# Side-chain requirements at a nanobody interface with an archaeal DUF3227 protein

The starting design is a 115-residue nanobody (VHH) that sits against a largely helical surface of a DUF3227 domain-containing protein from a Candidatus Bathyarchaeota archaeon. All structures and binding outcomes described here are computed, and none has been measured.

Target sequence: MSRTQSFSQVLLECVDEGLSVLGNEPRQAVYQYLSTIHSLDREQIPDKVDEFAAGLKKALGGASRVIERLILKKLFQRIGSTFRETPDSEFTDYVSEAKRRFEITSTKHSDPLEGLRSKKGQVPS

Starting design: QVQLQESGGGLVQPGGSLRLSCAASGSPLSTYINGWYRQPPGKQREWVATIASPEFILYADSVKGRFAISRDNAKNTVYLQMNDLKPEDTAVYYCNALSADGSSWGQGTQVTVSS

Residues are numbered sequentially along each chain, without an antibody numbering scheme. In the binder's CDR1, Ile33 meets a hydrophobic patch around target Leu22 and Val66. CDR2 lays Ala52, Ser53, Phe56 and Leu58 across a surface that includes target Pro26, Ala29, Ala59 and Leu60. In CDR3, Leu98 touches target Val21, while Ala100 and Asp101 reach the helix carrying target Lys73. Framework Trp47 rests against target Glu25 and Pro26.

## 1. Variant D101S

Asp101 in the binder's CDR3 forms a salt bridge with target Lys73, and D101S replaces it with a small, neutral serine. The variant ranks lower than the starting design, which is retained. No reliable pose is predicted, so the serine's contacts are unknown, but the loss of charge pairing is a likely cause.

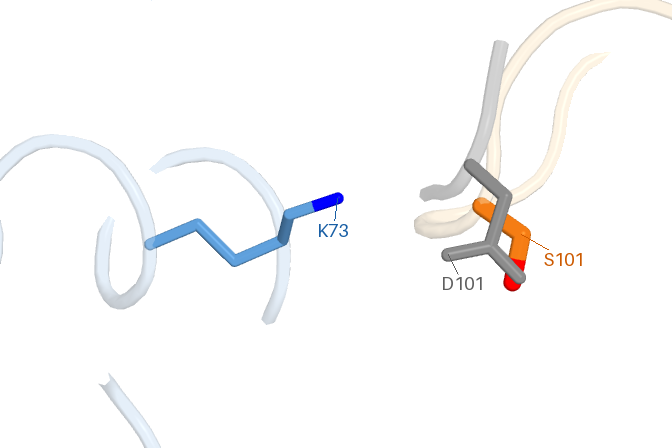
D101S beside target Lys73, with the old side chain in gray, the new one in orange and the target in blue. Each close-up shows one of several predicted models, with close polar atoms joined by dashes; the text follows the consensus of the predictions, so the two can differ.

## 2. Variant A100M

A100M lengthens a CDR3 residue that lies against target Arg69 and Leu70 and hydrogen-bonds through its backbone to target Lys73. This variant comes out far behind in the prediction and is dropped. Its placement is uncertain, though one plausible reading is that methionine needs more room than this close approach allows.

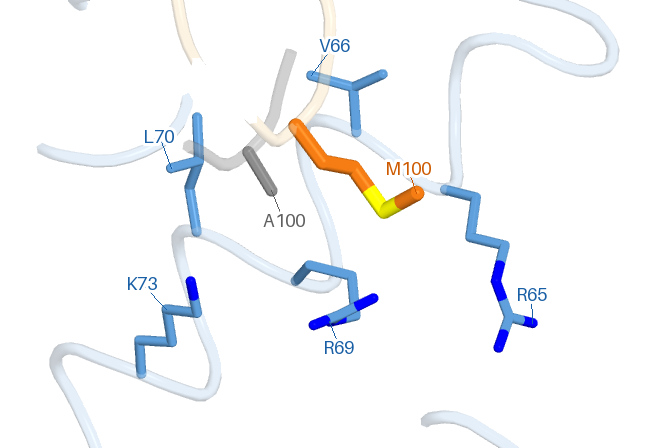
A100M with target Arg65, Val66, Arg69, Leu70 and Lys73.

## 3. Variant T50Y

Thr50 in CDR2 only grazes target Pro26, and T50Y puts a phenolic ring in its place. The variant ranks higher and becomes the best design so far. Tyr50 rests against target Leu22 and Pro26 and hydrogen-bonds to the backbone of that leucine. The longer side chain probably spans a gap that threonine leaves open.

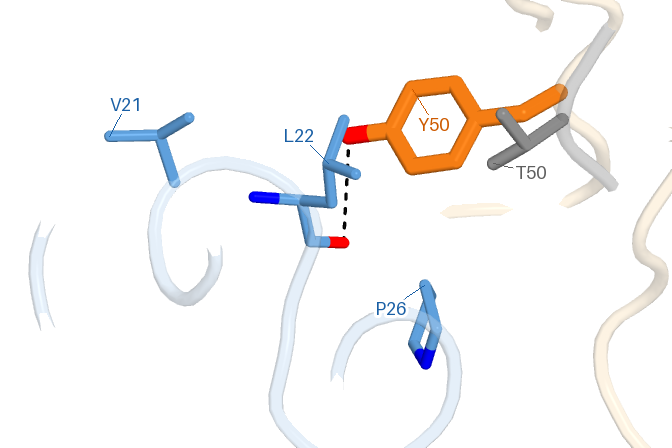
T50Y with target Val21, Leu22 and Pro26.

## 4. Variant A100I

With Tyr50 in place, A100I substitutes isoleucine for the CDR3 alanine that contacts target Arg69, Leu70 and Lys73. The result ranks lower, and alanine stays. Ile100 still touches target Arg69 but loses the Leu70 contact and the backbone hydrogen bond to Lys73. As with methionine, extra bulk may hold the loop away from the helix.

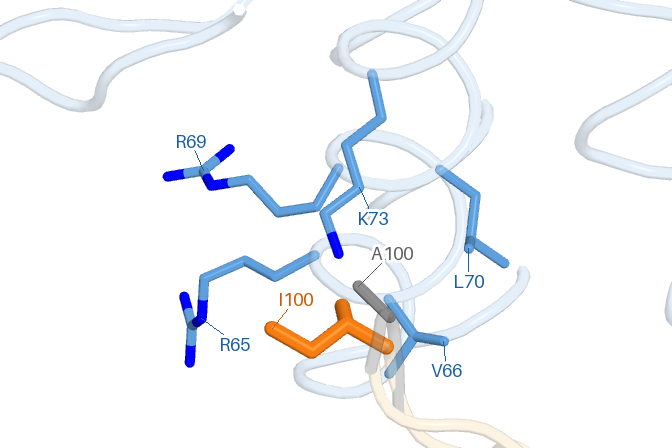
A100I alongside target Arg65, Val66, Arg69, Leu70 and Lys73.

## 5. Variant L58E

Leu58 in CDR2 covers target Pro26 and Ala29, and L58E gives this position a negative charge. The variant ranks far lower and is set aside. The prediction yields no dependable pose. A carboxylate would presumably give up water here without gaining a polar partner from either target side chain.

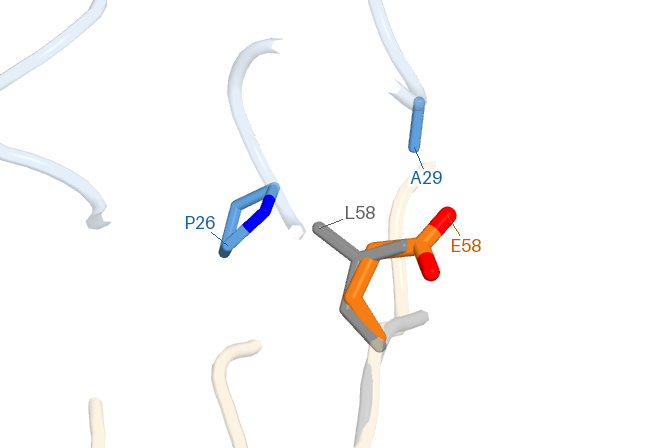
L58E with target Pro26 and Ala29.

## 6. Variant F56I

F56I exchanges an aromatic ring in CDR2 for a branched aliphatic group, at a position touching target Ala29, Val30, Tyr33, Ala59 and Leu60. In the prediction it comes out far behind, so Phe56 remains. The complex cannot be placed with confidence. Isoleucine is also hydrophobic, which suggests that the ring's breadth and flat shape matter.

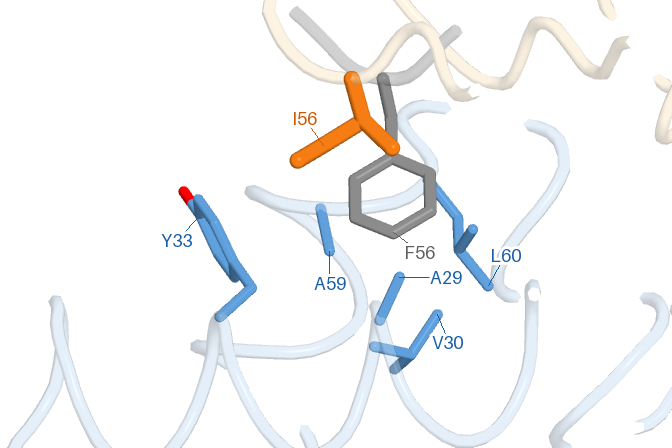
F56I among target Ala29, Val30, Tyr33, Ala59 and Leu60.

## 7. Variant I33G

In the best design so far, Ile33 of CDR1 nestles against target Leu22, Val66 and Ile67. I33G removes its side chain altogether. The variant ranks far lower and is discarded. No trustworthy pose emerges, but glycine would be expected to leave a void over this hydrophobic patch and may also loosen the binder's backbone.

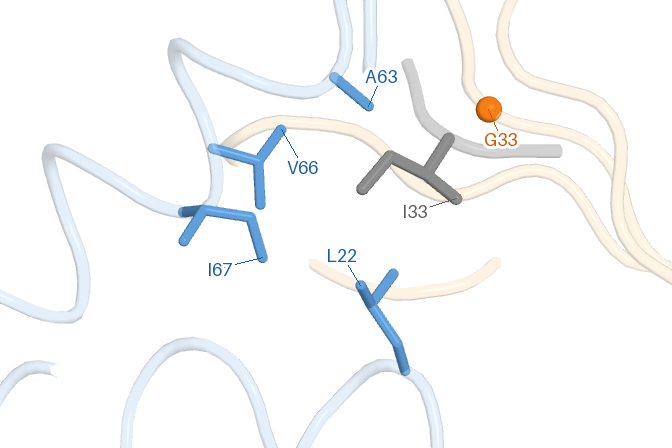
I33G with target Leu22, Ala63, Val66 and Ile67.

## 8. Variant L58F

L58F places an aromatic ring where Leu58 of CDR2 meets target Pro26 and Ala29. This variant comes out ahead in the prediction, and Phe58 is carried forward with Tyr50. The ring touches the same target residues as leucine, perhaps covering them more fully. Elsewhere, binder Ser30 gains a backbone-to-backbone hydrogen bond with target Ala63, and binder Trp47 loses contact with target Pro26, so a small shift in seating may contribute.

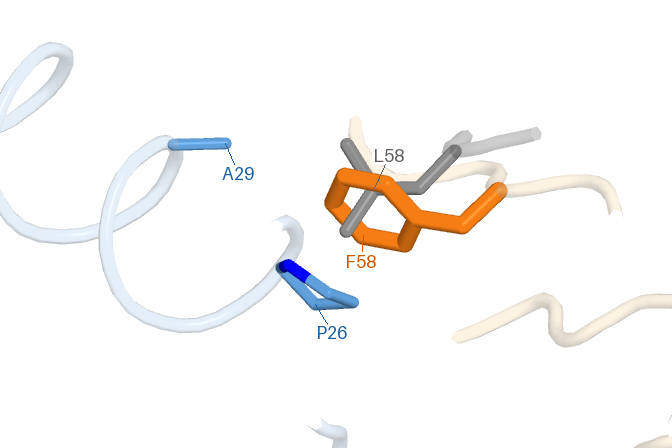
L58F beside target Pro26 and Ala29.

## 9. Variant S99D

Ser99 in CDR3 makes only glancing contact with target Val66, and S99D turns it into an acidic residue. The ranking is essentially unchanged, and serine is kept. Asp99 is just as marginal a neighbour of target Val66, so its charge apparently finds little to engage.

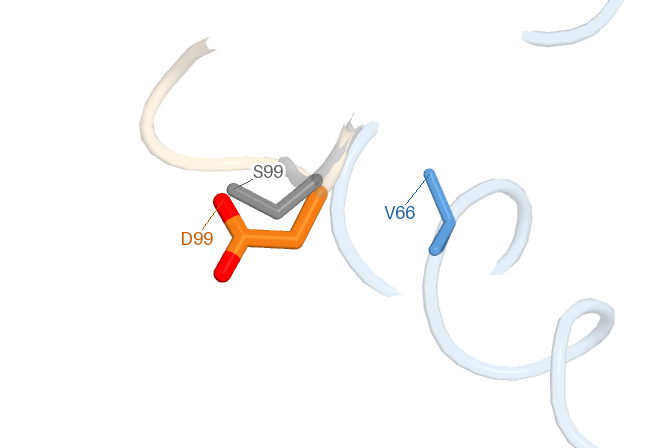
S99D with target Val66.

## 10. Variant A52L

A52L enlarges a CDR2 alanine that touches target Leu60. The variant ranks higher, and Leu52 joins Tyr50 and Phe58 in the best design so far. The leucine keeps the contact with target Leu60 and also reaches target Leu22, although binder Leu98 loses its contact with target Val21. Filling the nonpolar space between the target leucines probably outweighs that loss.

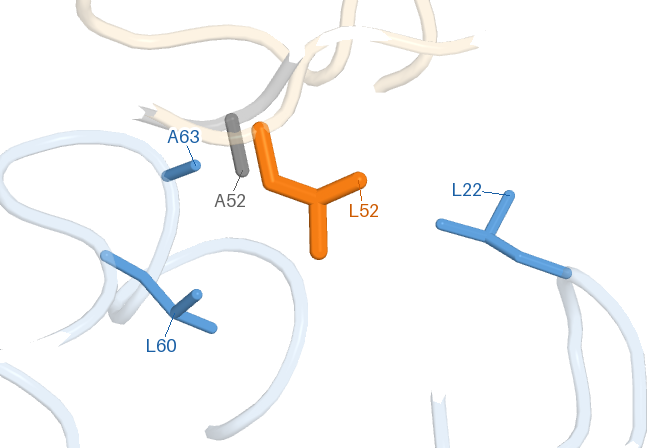
A52L with target Leu22, Leu60 and Ala63.

## 11. Variant T31K

Thr31 in CDR1 brushes target Gly62 and Val66, and T31K introduces a long, positively charged side chain. The variant comes out about level in the prediction and is not adopted. Lys31 skims the same residues, consistent with a peripheral position where the charge can remain in water.

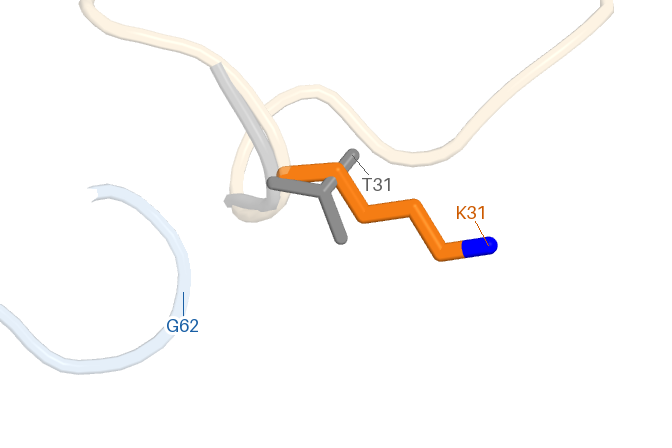
T31K near target Gly62.

## 12. Variant I33F

I33F brings an aromatic ring to the CDR1 position facing target Leu22, Val66 and Ile67. It ranks far lower, leaving Ile33 in place. Phe33 retains those contacts and adds target Leu60 and Ala63, so the contacts alone do not explain the result. The ring may crowd the site. Together with the glycine variant, this suggests a narrow tolerance for size and shape.

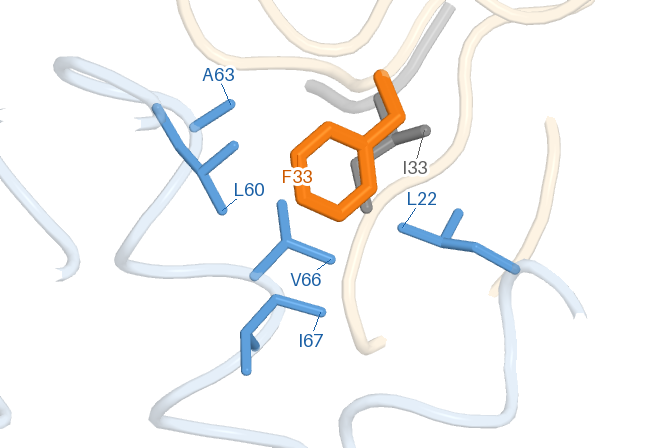
I33F among target Leu22, Leu60, Ala63, Val66 and Ile67.

## 13. Variant F58Y

Phe58 in CDR2 now lies against target Glu25, Pro26 and Ala29, and F58Y adds a hydroxyl to its ring. The prediction puts this variant far behind, and phenylalanine is retained. Tyr58 keeps only the contact with target Pro26. The hydroxyl may lack room or a hydrogen-bonding partner, displacing the ring from a site that also disfavors glutamate.

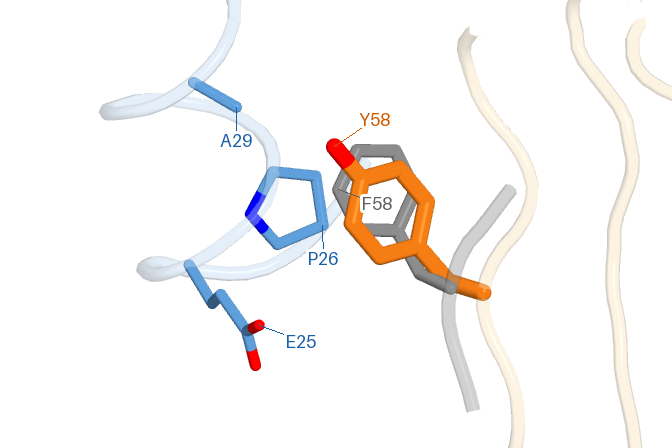
F58Y with target Glu25, Pro26 and Ala29.

## 14. Variant F56L

F56L puts leucine at the CDR2 position that spans target Ala29, Val30, Tyr33, Ala59 and Leu60. The variant ranks lower and is not carried forward. Leu56 reaches only target Ala59, and binder Ser53 no longer rests against target Leu60. Neither aliphatic replacement matches phenylalanine, probably because the ring is broad enough to bridge the neighbouring target helices.

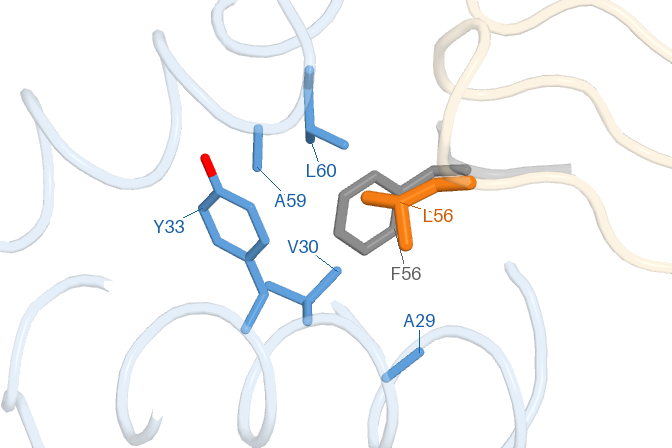
F56L alongside target Ala29, Val30, Tyr33, Ala59 and Leu60.

## 15. Variant L52V

Leu52 in CDR2 contacts target Leu22 and Leu60, and L52V shortens it by a carbon. This variant comes out behind in the prediction, so leucine stays. Val52 touches the same target leucines, while binder Phe58 loses contact with target Glu25. Valine may fill the space less snugly and alter how the rest of CDR2 sits.

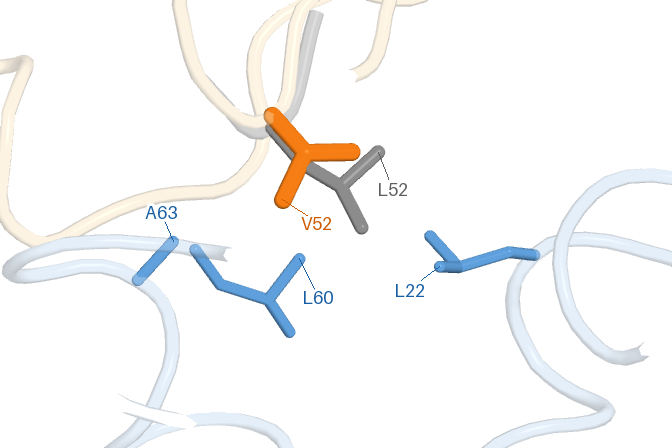
L52V beside target Leu22, Leu60 and Ala63.

## 16. Variant S30R

S30R introduces arginine at a CDR1 position whose backbone hydrogen-bonds to the backbone of target Ala63. The variant ranks about the same, and Ser30 is kept. Arg30 lacks that bond and makes only faint contact with target Gly62 and Ala63, which suggests that the bond contributes little to predicted binding.

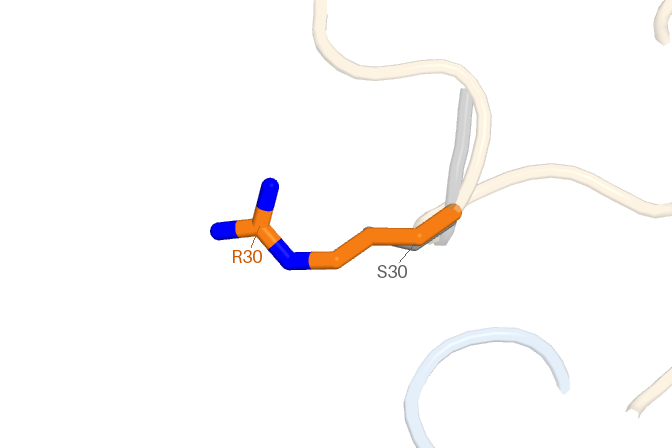
S30R, with no target residue close enough to be drawn.

## The final design

The best design overall carries T50Y, A52L and L58F, all in CDR2. It ranks far higher than the starting design, and its interface is predicted with confidence.

Final sequence: QVQLQESGGGLVQPGGSLRLSCAASGSPLSTYINGWYRQPPGKQREWVAYILSPEFIFYADSVKGRFAISRDNAKNTVYLQMNDLKPEDTAVYYCNALSADGSSWGQGTQVTVSS

In this model, binder Tyr50 still rests against target Leu22, although the hydrogen bond and Pro26 contact seen on its introduction no longer appear. Framework Lys64 of the binder forms a salt bridge with target Glu25, whose contribution no variant tests.

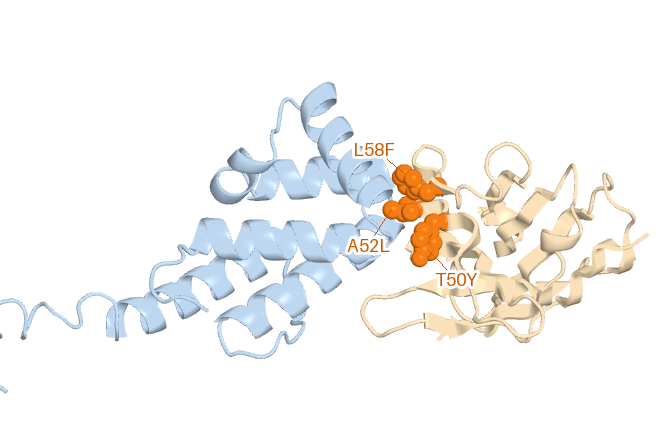
The final complex, with the target in pale blue, the binder in pale orange and side chains that differ from the starting design as orange spheres.

## What the target wants from a binder

The predictions favor a closely fitted hydrophobic centre built from CDR2 and binder Ile33. Around target Leu22 and Leu60, they prefer the reach of tyrosine over threonine at binder position 50, and leucine over alanine or valine at 52. They favor phenylalanine at binder position 56, where it bridges helices, and at 58, where it covers target Pro26 and Ala29. Binder position 33 is best served by isoleucine, a medium-sized aliphatic side chain, against target Leu22, Val66 and Ile67. In CDR3, a small Ala100 and an acidic Asp101 suit the helix bearing target Lys73.

The changes to avoid, according to the predictions, are added bulk at binder position 100, loss of the charge at 101, aliphatic replacements at 56, a charge or hydroxyl at 58, and either glycine or phenylalanine at 33. The charged residues tried at peripheral binder positions 30, 31 and 99 make little difference. The predicted gains come from larger, mostly nonpolar side chains in CDR2, where the target appears to leave room for them.